# Designing a minibinder for a CYTH domain-containing protein

The target was a CYTH domain-containing protein from the DPANN group.

Target sequence: MTLELERRYLPLNLPADLTKHPWKEVHDIYVPHENGHPTLRIRKNGSKHEITRKQPRADNPSEMNEETIPITETEFETLKCIPGLSVRKHRFFYPYRGIQLEIDVFLDQLDGLVVVEAEFDSIEQKNAFEIPRFCLCEVTGKEFIAGGKICGKKYSDIATELSKLGYQPQTHARLETKKP

Starting binder: QKLSLKELLKLLGRIIKEFFKKTYNRDKIEDEFDYLFDKIEENLNDEKDRKEFKKFRKKYKKELKKLQQ

Predicted complex (target, then binder):
Amino acid sequence: MTLELERRYLPLNLPADLTKHPWKEVHDIYVPHENGHPTLRIRKNGSKHEITRKQPRADNPSEMNEETIPITETEFETLKCIPGLSVRKHRFFYPYRGIQLEIDVFLDQLDGLVVVEAEFDSIEQKNAFEIPRFCLCEVTGKEFIAGGKICGKKYSDIATELSKLGYQPQTHARLETKKP
Amino acid sequence: QKLSLKELLKLLGRIIKEFFKKTYNRDKIEDEFDYLFDKIEENLNDEKDRKEFKKFRKKYKKELKKLQQ
């Protein structure tokens, strides 16, 4: 079991050079759960396929326990047909001040949403990390934009909460990216 | 391409066993997979396949109880 140390942000704007960086498509299908927090995720992760259990820590919900098992493409295609809640995004790998940020540009009905993720090697590094200059605010632990909460939704379903934070949807022109 | 029912049951058995070995919140595994299994069962159109899947679910719950001891 690996403890995932991450912080999440909403951007003010996309970096001008975003599309020059490597990226992959990520397609998640979340399995609904009665408590509203899906913990099972079936994922196409670029060319890899996997199933993940993701659980927040009881004592620190900004930290997640994640357990991932690889599956084959055929297994993914079989499980994908189960009625579930879909999320699709392009994940860009963006170097910033000595770490590699993951900038998720959401697709389909969530077009307009961008989330910036930073993953850390230690709790000390995590706690010391300063919000990137192109970011608006930190949203670590805010449930309304968690993958398990936004799956199957459209941008309009979360627009009010995003607007309260001062977030502006990122333009469609910047979402028409070429593969690197 | 899709898995046959036999292959699907092998997959589900494998992933449950592997998650159980990884250990975080083991007591939640049954509930988490019950939701997945409900969705799979709803999508089985053949009554023979549904009966076979129900047998698998009973076996899986027995195996989980043994592992939790």

All structures and effects on binding described here are computed estimates, untested by experiment.

## 1. E32D

The interface after E32D, in the binder's second helix, was plausibly as stable as before. Like glutamate, the shorter aspartate formed a salt bridge with target R53 and hydrogen bonds to T39 and Q55, suggesting that either acid could serve. The starting binder remained the working design.

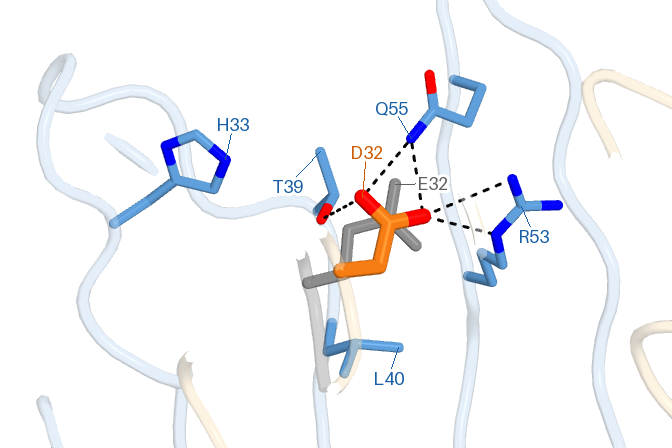
E32D beside target T39, R53 and Q55, with the old side chain gray, the new one orange and target residues blue. Throughout, dashed lines are the polar contacts of just the one model drawn; the text counts only contacts that most of the models share.

## 2. Y24L and F33I

The Y24L/F33I variant's predicted affinity fell sharply. Y24, in the loop between the helices, had packed against target M1 and N65 and hydrogen-bonded to the backbone of R53 and E67. F33, in the second helix, had rested on target L40. Neither replacement held a steady contact, so either could have been responsible. Both were dropped.

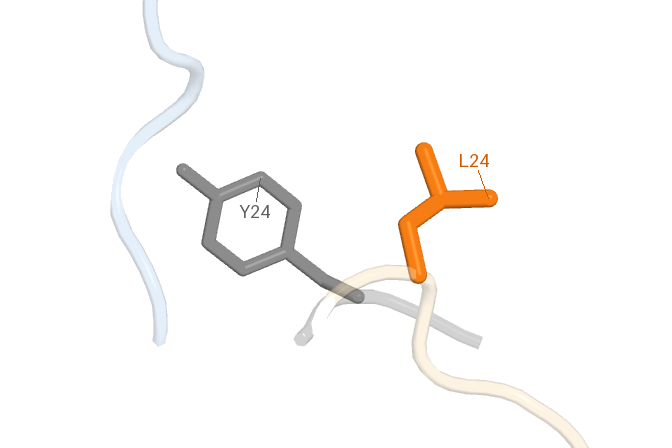
Y24L, with the old binder overlaid on the new pose and no target residue close enough to draw.

## 3. F33V

Let's talk about F33V on its own. It badly hurt predicted binding and was discarded. Valine lost the contact with target L40, and although binder F19 picked up that residue, E32 lost its hydrogen bond to target Q55. A small, branched side chain apparently could not replace the aromatic ring, which could also explain the previous candidate.

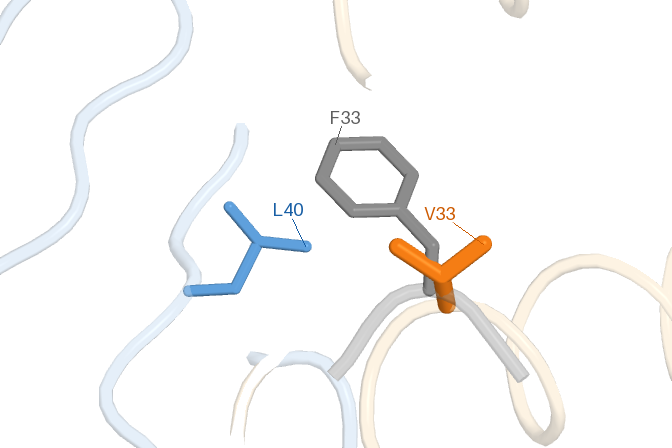
F33V beside target L40.

## 4. K28A

With K28A, the modeled interface was about as stable as before. Lysine and alanine alike only grazed target R53 and Q55 from the second helix, so there was probably little to lose. The working design stayed unchanged.

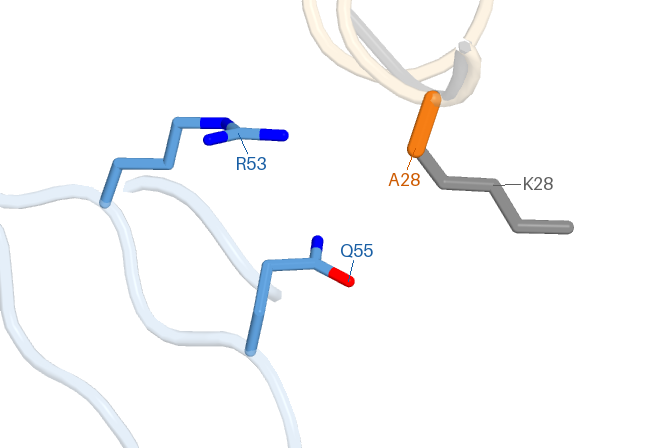
K28A near target R53 and Q55.

## 5. E32W

Predicted affinity dropped steeply for E32W, which was rejected. Tryptophan is bulky and cannot reproduce glutamate's salt bridge to target R53. The candidate had no reliable docked arrangement, so the cause remained uncertain.

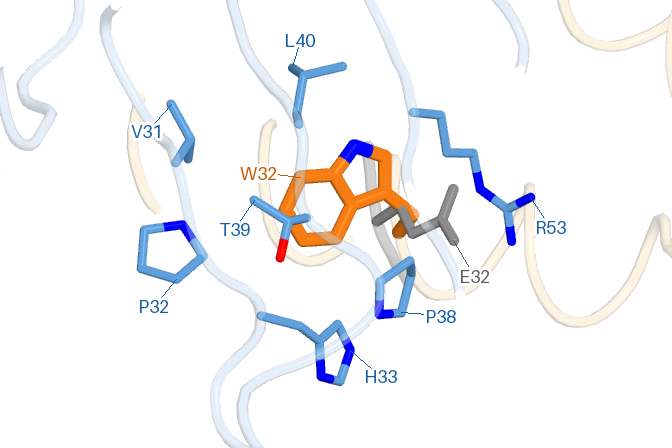
E32W with target H33, T39, L40 and R53.

## 6. K2P and Y24D

Next came K2P with Y24D, which left predicted binding about the same. Near the binder's N-terminus, proline only brushed target T78, much as lysine had. Aspartate gave up the tyrosine's packing and hydrogen bonds, suggesting that these were dispensable unless K2P compensated. Neither substitution was kept.

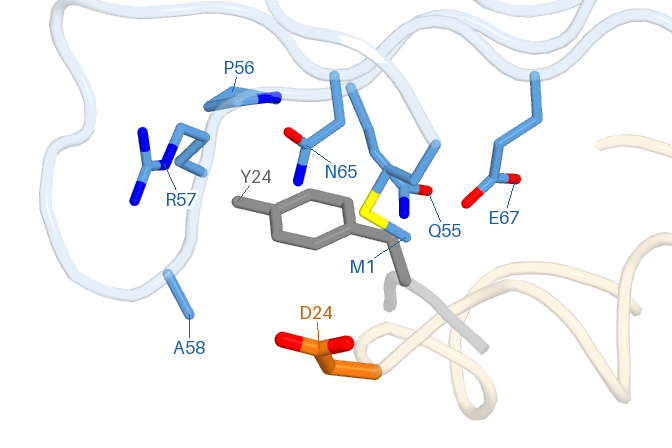
Y24D with target M1, N65 and E67.

## 7. F19W and F33L

The interface after F19W and F33L was plausibly far less stable. In the first helix, F19 had lain across target I51, T52, R53, E67 and I69. Tryptophan reached L40 but lost T52 and E67, while binder L33 made no steady contact. The result echoed F33V, though tryptophan's share could not be separated. The pair was dropped.

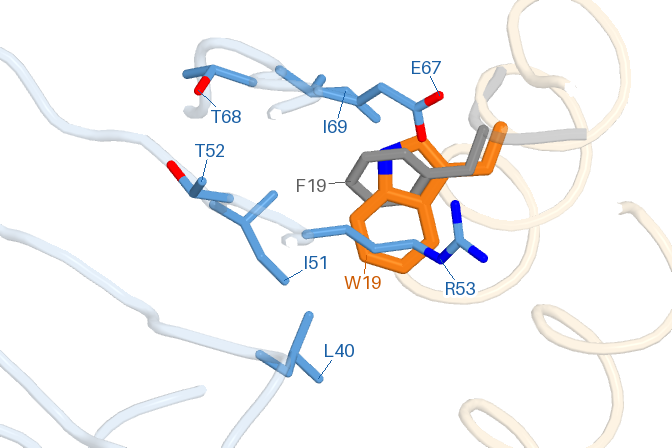
F19W with target L40, I51, R53 and I69.

## 8. F19L and K39E

The F19L/K39E variant's computed affinity decreased. Leucine retained target E67 and I69 but no longer covered I51, T52 or R53. In the second helix, glutamate only skimmed target I82, where lysine had packed. Either loss of packing could have mattered, and neither substitution was retained.

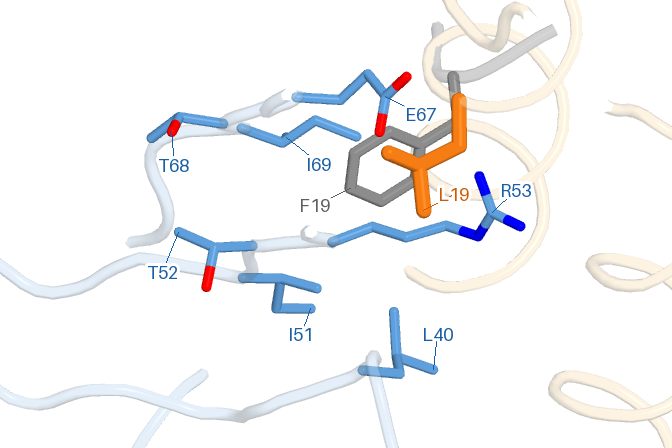
F19L with target I51, T52, R53, E67 and I69.

## 9. L3V and L36E

Consider L3V with L36E. Together they hurt predicted binding and were set aside. Near the N-terminus, valine kept packing on target T78 but lost T74, E75 and a backbone hydrogen bond. In the second helix, position 36 traded hydrophobic contact with target V31 for a salt bridge to R53 and a hydrogen bond to T39. The binder shifted and its F33 left target L40, so the new polar contacts apparently did not repay the disrupted packing.

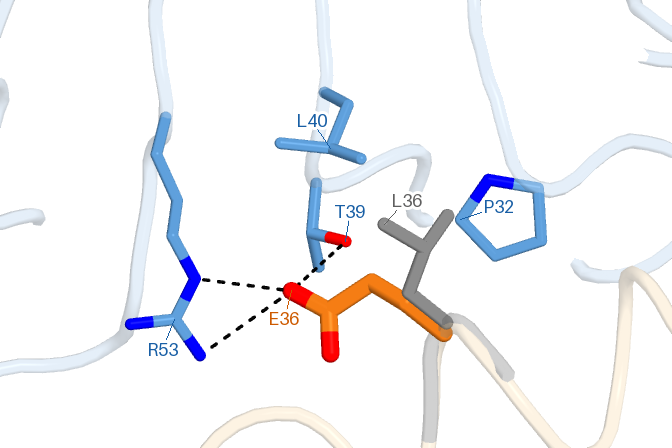
L36E with target T39, L40 and R53, with the old binder overlaid on the new pose.

## 10. L11M and N43E

After L11M and N43E, the interface was plausibly just as stable. Methionine, a flexible stand-in for leucine in the first helix, still packed against target E75 and L79. Glutamate in the second helix met target P83 as asparagine had. The starting binder remained the working design.

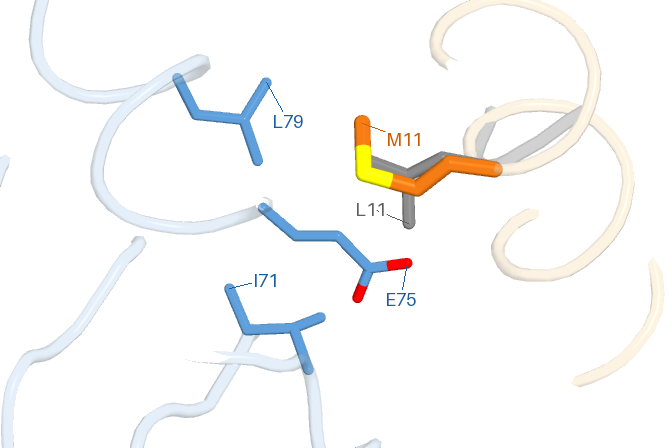
L11M beside target E75 and L79.

## 11. N25D and K39L

The N25D/K39L variant's predicted affinity increased. In the connecting loop, aspartate kept the backbone hydrogen bond to target R53 but lost the bond to Q55. Where lysine had packed only on target I82, leucine also reached V31, P32 and P83. This nonpolar patch plausibly suited leucine, although the substitutions were not tried separately. Both entered the working design.

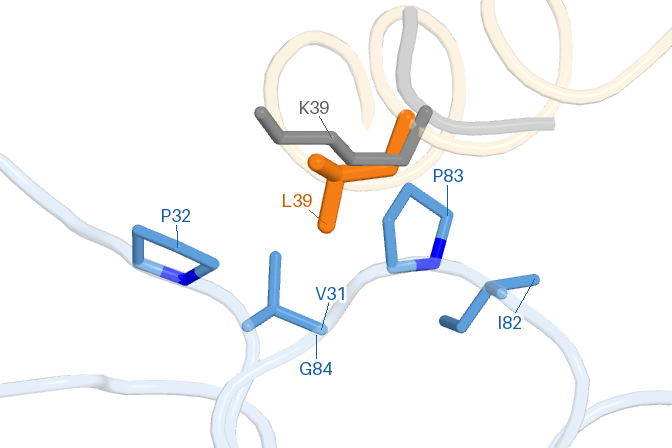
K39L with target V31, P32, I82 and P83.

## 12. T23I

Now take T23I, which hurt predicted binding and was not kept. Threonine had only grazed target E67, and isoleucine made no steady contact. Nearby, binder Y24 lost target N65, and D25 exchanged its backbone hydrogen bond to R53 for a salt bridge. The effect may have been indirect, through a rearranged loop.

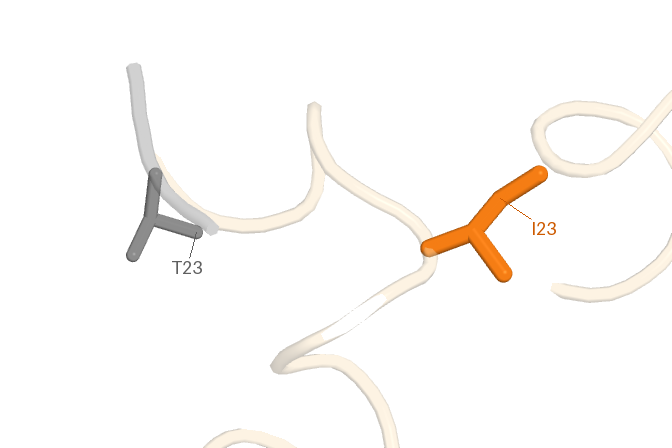
T23I, with the old binder overlaid on the new pose and no target residue near enough to show.

## 13. L8M

The interface with L8M was plausibly as stable as the working design's. This first-helix position lay at the fringe, with leucine brushing target T78 and L79 and methionine only T78. The substitution was not carried forward.

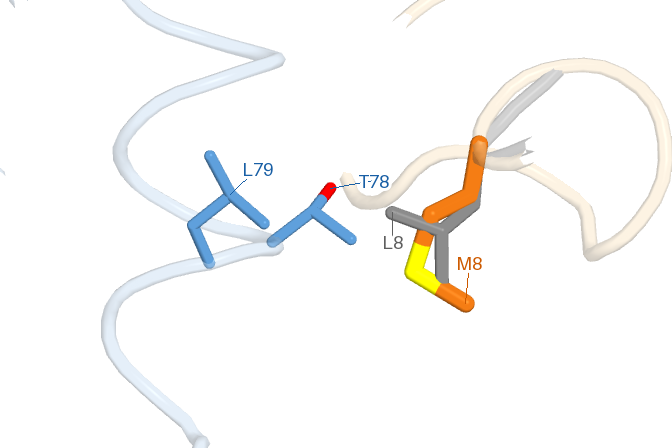
L8M near target T78 and L79.

## 14. F33N and N43K

Computed affinity fell sharply with F33N and N43K. Asparagine replaced the ring's packing on target L40 with a hydrogen bond to R53. Lysine kept target P83 but lost N43's hydrogen bond to the C81 backbone, and the binder's N-terminus also shed contacts. Given F33V, losing the ring was the likelier cause, though this pair could not establish it. Both were discarded.

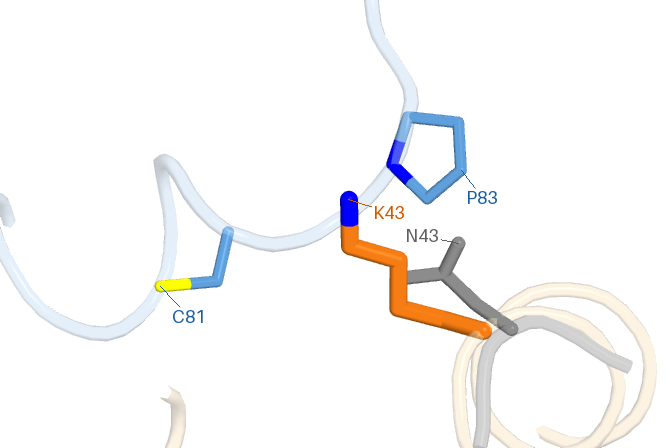
N43K beside target C81 and P83, with the old binder overlaid on the new pose.

## 15. E32P

Let's look at E32P. It weakened predicted binding and was rejected. Proline packed against target R53 but could not form the salt bridge, and it tends to distort helices. Alongside E32D and E32W, this suggested a preference for an acid here.

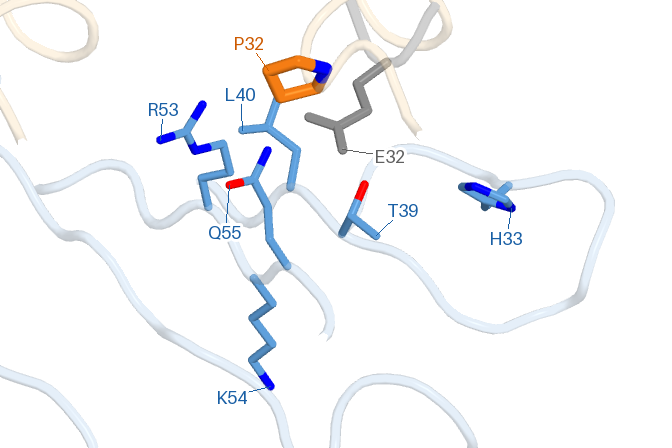
E32P with target T39, R53 and Q55.

## 16. L39V

The interface after L39V was plausibly less stable. Valine still touched target I82 and P83 but fell short of V31 and P32. Leucine's extra reach appeared to matter, so it stayed in the working design.

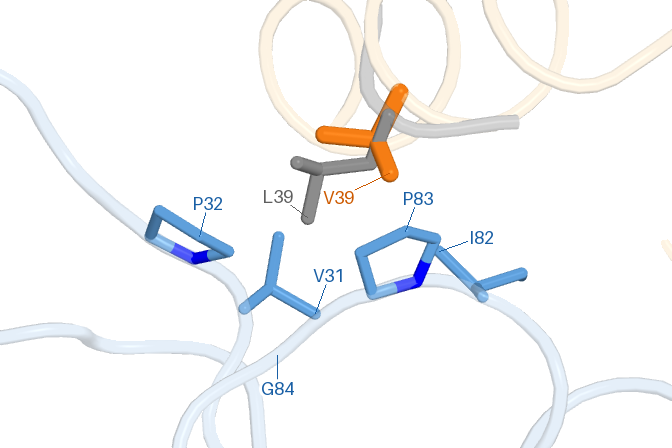
L39V with target V31, P32, I82 and P83.

## 17. K2L

The K2L variant's predicted affinity rose. In the working design, lysine had packed only against target C81, whereas leucine also lay against E77 and T78. A nonpolar side chain of this size probably covered the target helix better. K2L joined the working design.

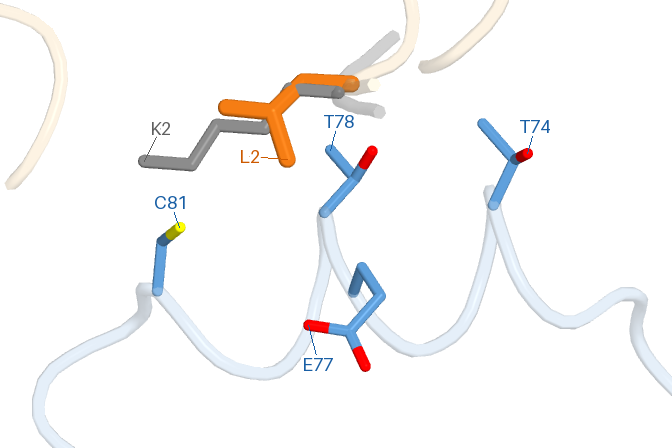
K2L beside target E77, T78 and C81.

## 18. E18L

Let's turn to E18L, in the first helix. It hurt predicted binding and was dropped. Both side chains packed on target I69, while contacts elsewhere were reshuffled, including the loss of binder D31's hydrogen bond to target H33. These changes offered no clear explanation.

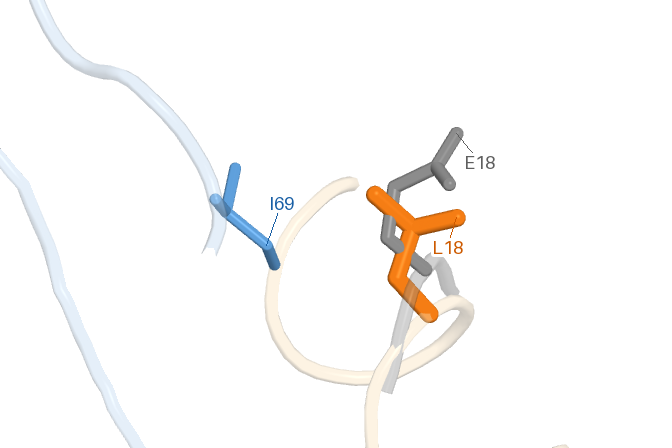
E18L beside target I69.

## The final design

The best design was candidate 17, carrying K2L, N25D and K39L. It had a confidently modeled interface and was predicted to bind far better than the starting binder.

Final sequence: QLLSLKELLKLLGRIIKEFFKKTYDRDKIEDEFDYLFDLIEENLNDEKDRKEFKKFRKKYKKELKKLQQ

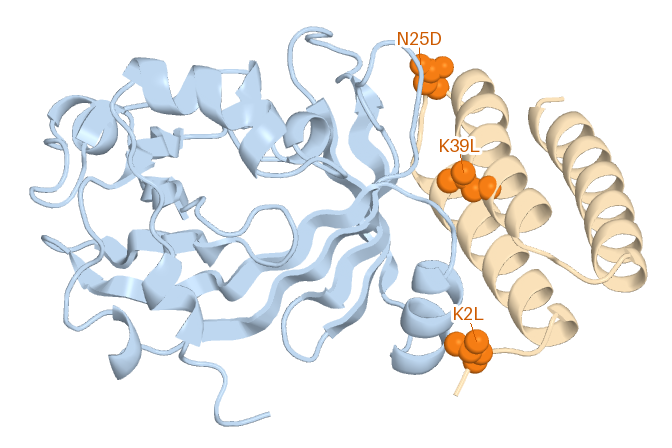
The final complex, with the target pale blue, the binder pale orange and side chains that differ from the start as orange spheres.

## What this target wants

The predictions favored phenylalanine at binder position 33 against target L40, since every candidate replacing it fared far worse. Beside it, they favored an acid at position 32 to pair with target R53. Leucine suited position 2, against target E77, T78 and C81, and position 39, against target I82 and P83. Its additional reach to V31 and P32 appeared in an earlier model but not the final one.

Binder F19 across the target's strands, L3 on its helix and L36 on V31 also carried the modeled interface, though they were changed only in pairs. Positions 8 and 28 tolerated the substitutions tried, as did 11, 24 and 43 within particular pairs.

The predictions argued against removing the ring at 33, placing tryptophan or proline at 32, or shortening L39. Nor did they favor adding hydrophobic residues indiscriminately: T23I and E18L both lowered computed affinity, while the successful leucines extended the packing against the target.